# Substitutions in a minibinder against an Actinomycetota cupin

The target is a cupin from Actinomycetota.

Target sequence: MTITSAEGTEAIHKAADDLPWAEMGGGNKLRLLQVNEREGLWIIENIFMAGFAVQQHRHTGPVWGYTVSGAWKYKEYDYVNRAGSFLYEPAGSIHTLTCIEDNTQVWFHMYGCNLNLDDSGNITSVSDGAGTLQAYLAMCEAQGLGVPNVIIN

Starting minibinder: MANDEFRELFQRMVSSGKLKFMGFLVAPSMVDAIEDYLDNGPDSDDESIAPLTAADLEVLIIWVEVSLDRFGDNPVKQELLAGLKDLKAEVER

Predicted complex (target, then binder):
């Protein structure tokens, strides 16, 4: 049971099963790979089930998305993200994620935070690395998964 | 908390997008399960809706708790949290 502190210059490796998948409900899952609060960095992976949606939000920093498997898209665009797809979301981008295939796995590399918006465009909440880490640790404890070995800098 | 008060609060939070404070982590199937439980109790016979579980409620509770810790006291979220905890205790019986 450890949190991995990234203070040195050596590469840090995580095997495929070194970080548990916390259940988010409906078969959807989350794991958190790395947080650096000073830089506003957070790297997560999700497993989404078909029909899952992430409602509208604005990113304050850039986001890179890499699709490991399955299929998902932004409601606003024609393209579909599938295995091998690379997605770049500029700072300030606003979009709505929807998942097309069961067990879609996506890697998100993010800076800053997500400003979650109501239908009038008002900010109703903020999602960031620190809050996600807090929730991930609590979910892992509640689900009997132990203390996840997240890279913290 | 009475079921009618909690139902109105929960439905208001869903319809207003206030559960978005959790980054869209509430699956539609969980919302359906909660609403079915509130309407029909533990013995609902609607086969299209998965039964509500204590594990599902714990996920919601965690995200509401994280939101309260990070963004400060909010009477509406405190009321939602208390209702979710009561519902979880009821489901565990």
């Amino acid at each position: 049971m450890t949190i991995t502190s990234a203070e040195g210059t050596e590469a840090i490796h995580k095997a495929a099963d070194d970080l548990p998948w916390a259940e988010m409900g409906g078969g959807n899952k989350l794991r958190l790979l790395q947080v650096n609060e000073r830089e506003g960095l957070w790297i997560i992976e999700n497993i989404f089930m078909a029909g899952f949606a992430v409602q509208q939000h604005r990113h304050t920093g850039p986001v890179w998305g890499y699709t490991v498997s399955g299929a998902w898209k932004y409601k606003e665009y024609d393209y579909v993200n599938r295995a091998g797809s690379f997605l770049y979301e500029p700072a300030g981008s606003i979009h709505t994620l929807t998942c097309i295939e069961d067990n879609t796995q996506v890697w998100f590399h993010m800076y800053g935070c997500n400003l979650n918006l109501d239908d009038s465009g008002n900010i109703t909440s903020v999602s960031d690395g620190a809050g996600t880490l807090q929730a991930y640790l609590a979910m892992c404890e509640a689900q009997g998964l132990g203390v996840p070995n997240v890279i913290i800098n | 908390m009475a079921n009618d008060e909690f139902r109105e609060l929960f439905q208001r939070m869903v319809s207003s997008g206030k559960l978005k404070f959790m980054g869209f982590l509430v699956a539609p199937s969980m919302v359906d399960a909660i609403e079915d439980y509130l309407d029909n109790g533990p013995d609902s016979d609607d086969e299209s809706i998965a039964p509500l579980t204590a594990a599902d409620l714990e996920v919601l509770i965690i995200w509401v708790e994280v939101s309260l810790d990070r963004f400060g006291d909010n009477p509406v979220k405190q009321e939602l949290l208390a209702g979710l905890k009561d519902l979880k205790a009821e489901v565990e019986r």

Every structure and change in binding described here is predicted, not measured.

## F21Q+V31F+W63E

The binder receives F21Q+V31F+W63E, and the predicted outcome is a decline in binding. Trp63, on binder helix 3, lies against target Met24, Ala135 and Met139, whereas glutamate keeps only Met139. The binder's loop residue Gln21 picks up target Thr124 and Ser125, and position 31 makes no lasting contact either way. A charge on that hydrophobic patch is the likeliest culprit, though it is not tested alone. The starting design remains the parent.

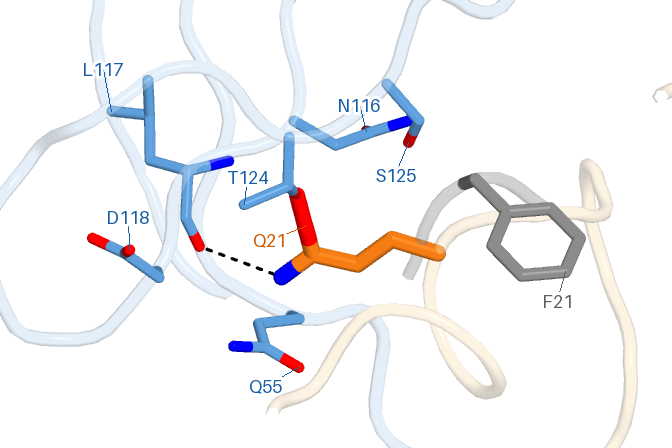
F21Q near target Thr124 and Ser125, with the old side chain gray, the new one orange and target residues blue. Here and below, any dashes link polar atoms that lie close in one sampled model; the description keeps to bonds found in a majority of the models.

## K20Q+F24Y+L80M

Swap in K20Q+F24Y+L80M and the design is predicted to bind more strongly. In the binder loop, Phe24 touches only target Val54. Tyr24 also reaches target Met24, Asn46 and Phe52, and hydrogen-bonds to Asn46. Tyrosine seems well suited to a greasy pocket containing a polar partner.

Binder residue 20 moves its hydrogen bond from target Gln55 to Ser125, while residue 80, on helix 4, stays out of the interface. The tyrosine is a plausible source of the gain, but the credit cannot be separated. All three substitutions carry forward.

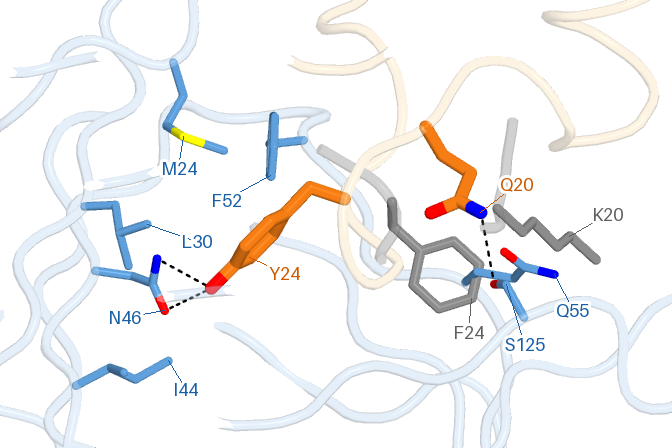
F24Y and K20Q with target Met24, Asn46, Phe52, Gln55 and Ser125.

## Y24A+D69F+F71Y

Y24A+D69F+F71Y is expected to weaken binding. Binder Ala24 retains only target Phe52, presumably leaving the pocket underfilled. On binder helix 3, Phe69 rests against target Gln134 where aspartate made a hydrogen bond. Binder Tyr71 gains a hydrogen bond to the backbone of target Val126, but apparently this does not cover the losses.

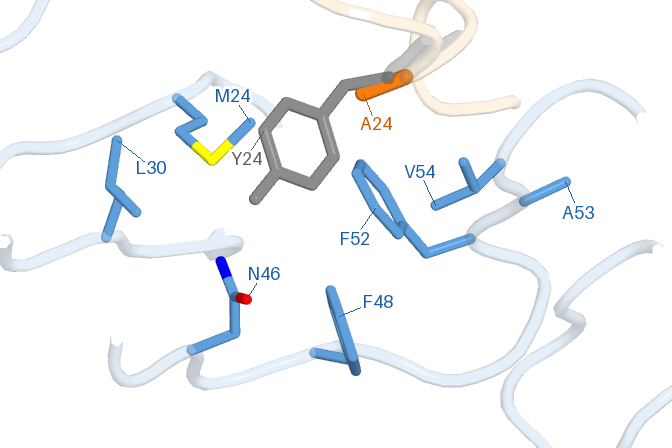
Y24A among target Met24, Asn46, Phe52 and Val54.

## M22N+L25V+V59M

Modeled here is M22N+L25V+V59M, and it appears to impair binding severely. In the binder loop, Asn22 adds hydrogen bonds to target Ser127 and Thr132 but gives up methionine's packing against Asp128 and Gly131. Binder Val25 loses leucine's main-chain hydrogen bond with target Ala53, perhaps because branching near the backbone disturbs the pairing. Binder residue 59 touches target Met24 as either side chain. Extra hydrogen bonds evidently need not make a better interface.

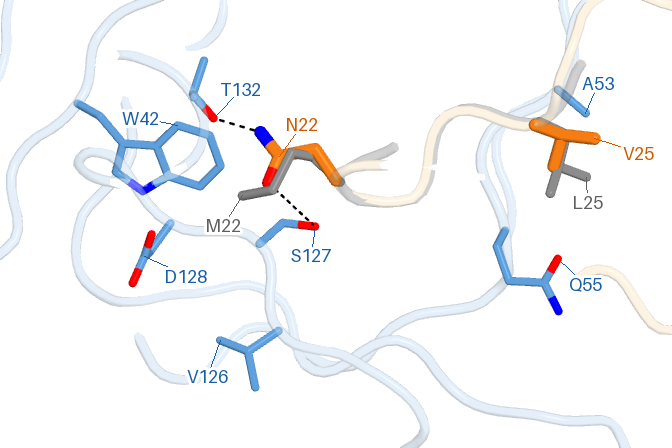
M22N and L25V with target Ala53, Gln55, Ser127 and Thr132.

## A27G+P28V+D56G

With A27G+P28V+D56G, the computed outcome is a steep decline in binding. In the parent, Ala27 sits on target Phe52, Pro28 of helix 2 sits on target Gly51, and Asp56 grazes target Gly25. The mutant cannot be placed reliably, so its contacts are unknown. Adding two glycines and removing a proline may make the binder too flexible.

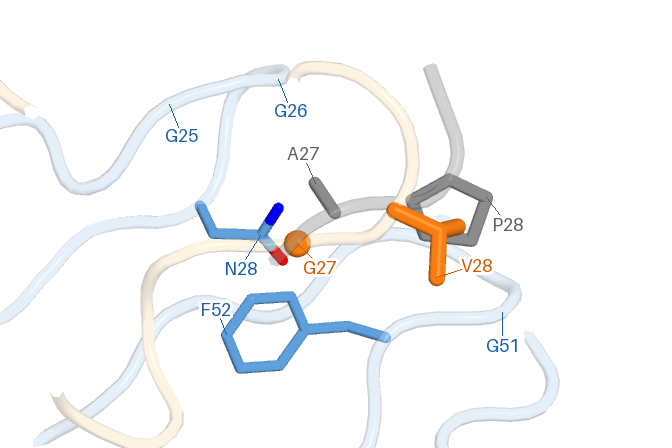
A27G and P28V overlaid on the parent's pose, near target Gly51 and Phe52.

## M22Q+E58P+R70K

Introduce M22Q+E58P+R70K and predicted binding ends up far weaker, with no trustworthy arrangement of the complex. The parent's Met22 lies along target Ser127, Asp128 and Gly131, its Arg70 forms a salt bridge with Asp128, and its Glu58 skims target Ala142. A polar glutamine may pack less well than methionine, and proline could distort helix 3.

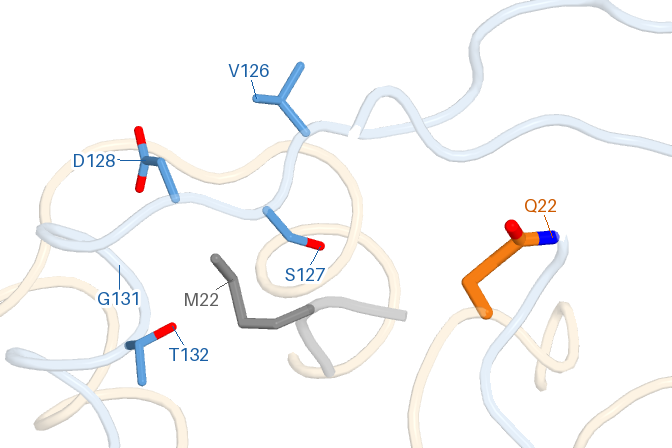
M22Q superimposed on the parent's pose, beside target Ser127, Asp128 and Gly131.

## F21S+M22L+W63K

F21S+M22L+W63K is expected to weaken binding greatly. The binder shifts on the target: its residue 21 leaves target Ala135 for Thr124 and Ser125, its Leu22 holds no stable contact, and its Lys63 only brushes target Met24. The backbone hydrogen bonds from binder residues 22 and 23 to target Ser127 and Gln55 also disappear. Changing these hydrophobic side chains together probably unseats the loop.

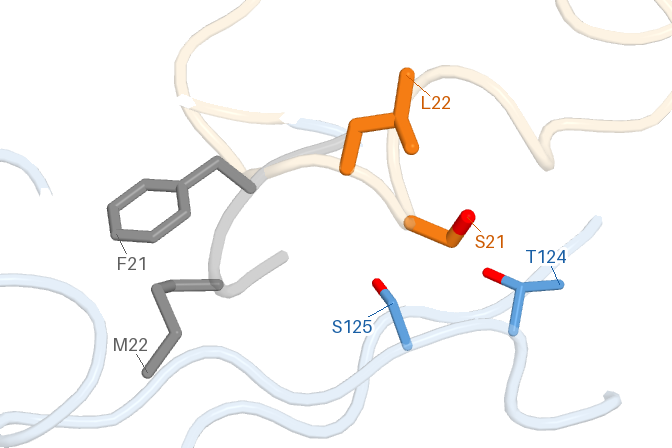
M22L and F21S near target Thr124 and Ser125, with the parent laid onto the new pose.

## M30V+I62T+V66F

The model now carries M30V+I62T+V66F, which appears to enhance binding. On binder helix 3, Phe66 keeps valine's contacts with target Gln134 and Ala135 and extends to Ala138. Binder Thr62 touches target Met139 and Ala142, where isoleucine touched Ala138 and Met139. Binder Val30, like the methionine before it, meets target Gly25.

The gain comes despite the loss of the binder's Arg70 salt bridge and its Gln20 and Asp69 hydrogen bonds. This suggests that covering the target's alanine-rich helix matters more than those polar links, although no substitution is isolated. This mutant becomes the parent.

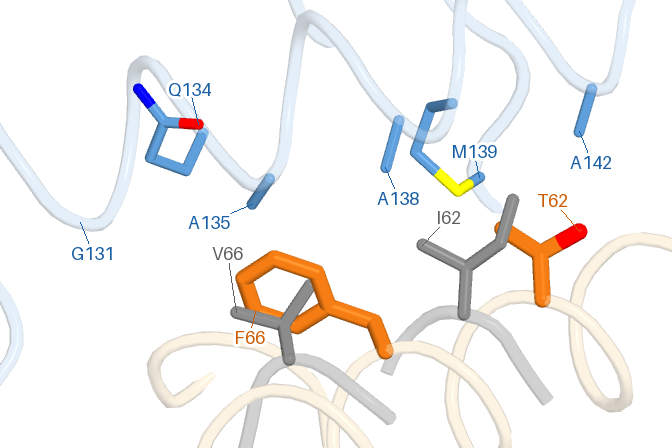
V66F and I62T with target Gln134, Ala135, Ala138, Met139 and Ala142.

## F21I

A single substitution is made, F21I, and the predicted outcome is improved binding. In this parent, Phe21 contacts target Met24, Ala135 and Met139, while isoleucine keeps only Ala135. Binder Met22 and Val59 shed some contacts too. The gain belongs to this substitution, but the contacts do not explain it. Ile21 carries forward into the new parent.

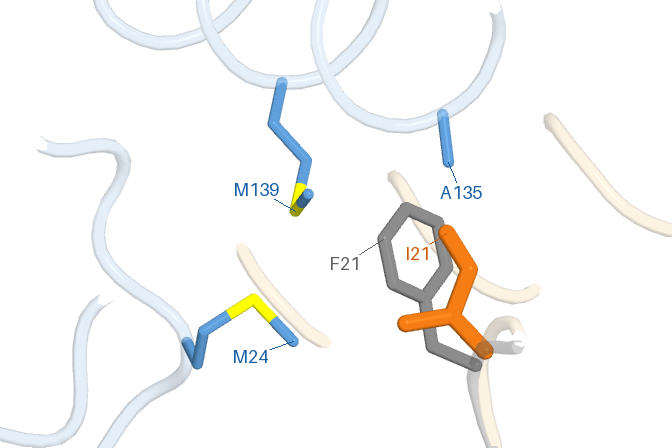
F21I beside target Met24, Ala135 and Met139.

## Y24N+V30A+R70P

Swap in Y24N+V30A+R70P and the design is computed to be a much weaker binder. No dependable pose emerges. The parent's Tyr24 nestles among target Met24, Leu30, Asn46, Phe52 and Val54, a pocket that asparagine is probably too small and polar to fill. Binder Ala30 may lose valine's contact with target Gly25. Binder Arg70 now hardly touches the target, but proline there could disrupt helix 3.

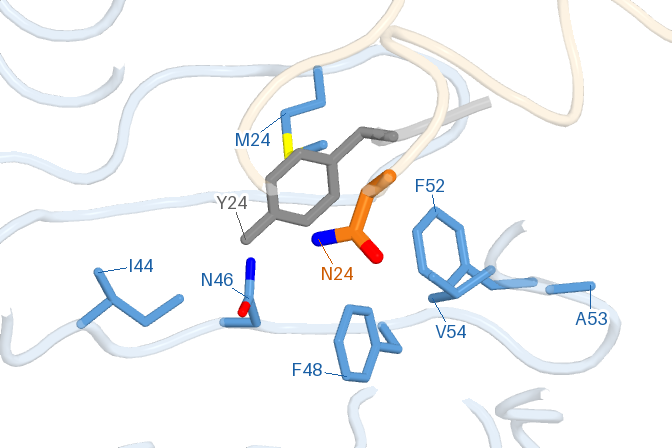
Y24N with target Met24, Asn46, Phe52 and Val54.

## G23A+A27Q+P28I

G23A+A27Q+P28I is expected to reduce binding sharply, and the mutant's position on the target is uncertain. The parent's Gly23 pairs backbone to backbone with target Gln55, while its Ala27 and Pro28 lie against target Phe52 and Gly51. Such a close approach may leave little room for larger side chains.

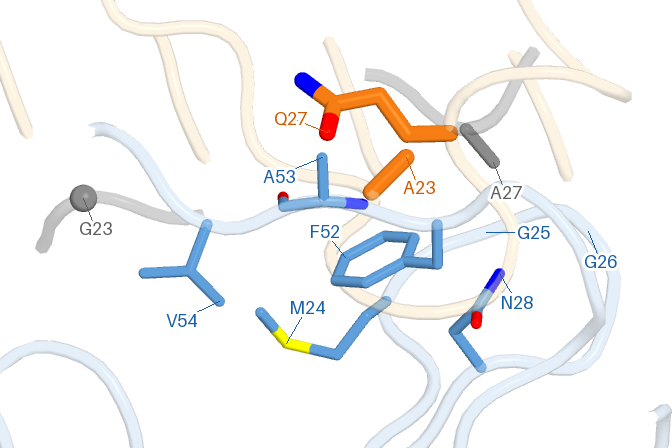
A27Q and G23A placed on the parent's pose, with target Met24, Phe52, Ala53 and Val54.

## Y24W+A27V+F66D

When Y24W+A27V+F66D is modeled, it appears to impair binding badly. Without a credible complex, only the parent's contacts offer clues. Binder Trp24 is bulkier than tyrosine and lacks its hydroxyl for target Asn46, and binder Val27 may crowd target Phe52. Binder Asp66 would put a charge where phenylalanine covers target Gln134 and Ala135. Any of these could be responsible.

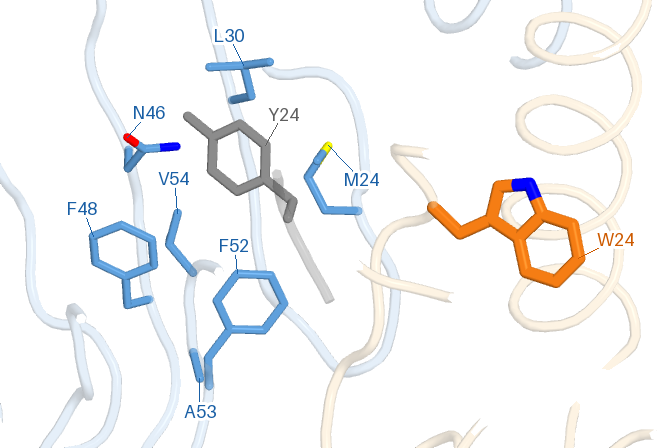
Y24W overlaid on the parent's pose, among target Met24, Leu30, Asn46 and Phe52.

## A27T+T62D+F66L

The binder takes A27T+T62D+F66L, and the predicted result is a large drop in binding, with no well-defined pose. Binder Asp62 would bring a carboxylate to threonine's nonpolar partners, target Met139 and Ala142. Binder Leu66 removes the ring lying on target Gln134 and Ala135, and binder Thr27 adds bulk beside target Phe52. Their separate costs remain unknown.

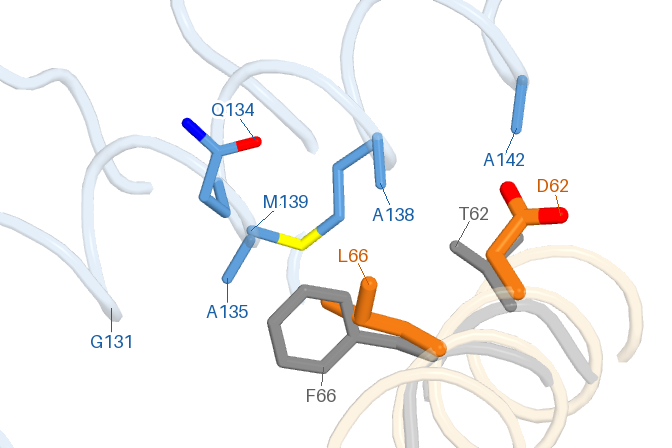
F66L and T62D superimposed on the parent's pose, along target Gln134, Ala135, Met139 and Ala142.

## V59A

Put in V59A and the binder is predicted to end up far weaker. Val59, on binder helix 3, presses against target Glu23 and Met24, whereas alanine merely grazes target Gly25. With nothing else changed, the loss traces to removing two methyl groups, which suggests that filling this space against the target strand is important.

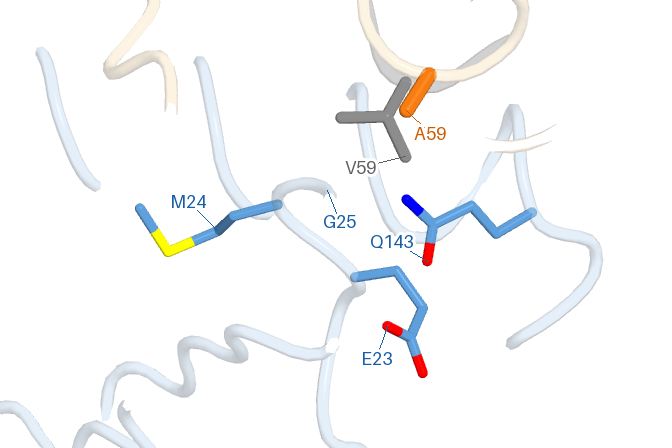
V59A next to target Glu23, Met24 and Gly25.

## I21M+G23L+L25R

I21M+G23L+L25R is expected to weaken binding drastically, and the mutant finds no convincing placement. The parent's Ile21 touches target Ala135, and its Gly23 and Leu25 make main-chain hydrogen bonds with target Gln55 and Ala53, respectively. Leucine in place of glycine may obstruct that pairing, while arginine brings a charge to a position used for packing.

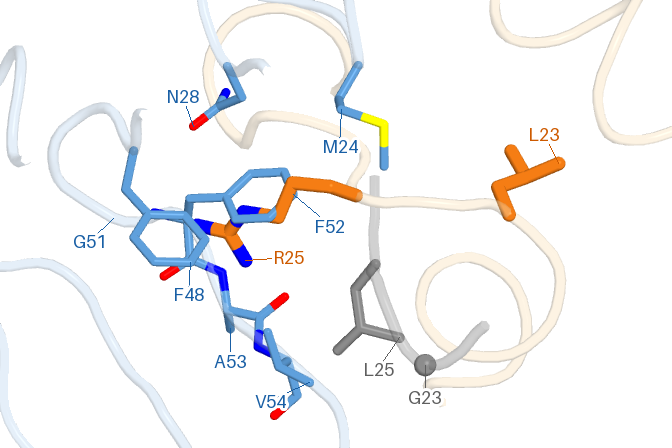
L25R and G23L laid onto the parent's pose, near target Phe52, Ala53 and Val54.

## The resulting design

The best design is the parent established by F21I. It carries K20Q+F21I+F24Y+M30V+I62T+V66F+L80M, has a confidently modeled interface, and is predicted to bind far better than the starting design.

Final sequence: MANDEFRELFQRMVSSGKLQIMGYLVAPSVVDAIEDYLDNGPDSDDESIAPLTAADLEVLITWVEFSLDRFGDNPVKQEMLAGLKDLKAEVER

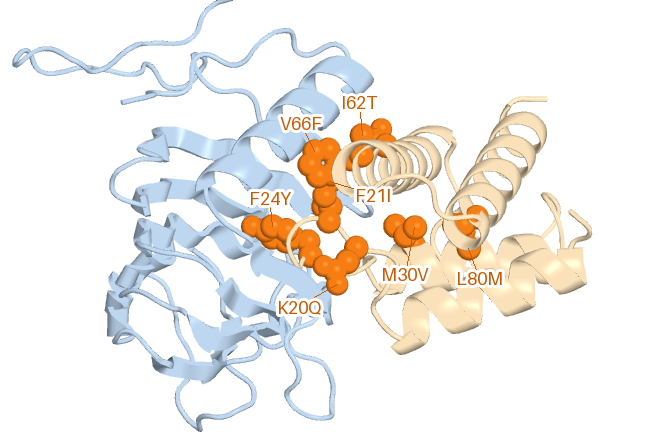
The final complex, with the target pale blue, the binder pale orange and the side chains that differ from the start as orange spheres.

## What this target wants from a binder

The predictions favor a binder loop that lies closely along the target, with Met22, Gly23 and Leu25 making backbone hydrogen bonds to target Ser127, Gln55 and Ala53. They favor tyrosine at binder position 24, filling the hydrophobic pocket and bonding to target Asn46, and isoleucine over phenylalanine at binder position 21. The binder's compact Ala27 and Pro28 seem best retained against target Phe52 and Gly51.

On binder helix 3, the favored face is uncharged: Val59 and Trp63 on target Met24, Thr62 on target Met139 and Ala142, and Phe66 on target Gln134 and Ala135.

The predictions argue against shrinking the binder's Val59 or Tyr24, replacing its Met22, enlarging its Gly23 or Ala27, putting charge at positions 62, 63 or 66, or introducing proline into helix 3. Only F21I and V59A are tested alone, so the other preferences are inferences from combined substitutions.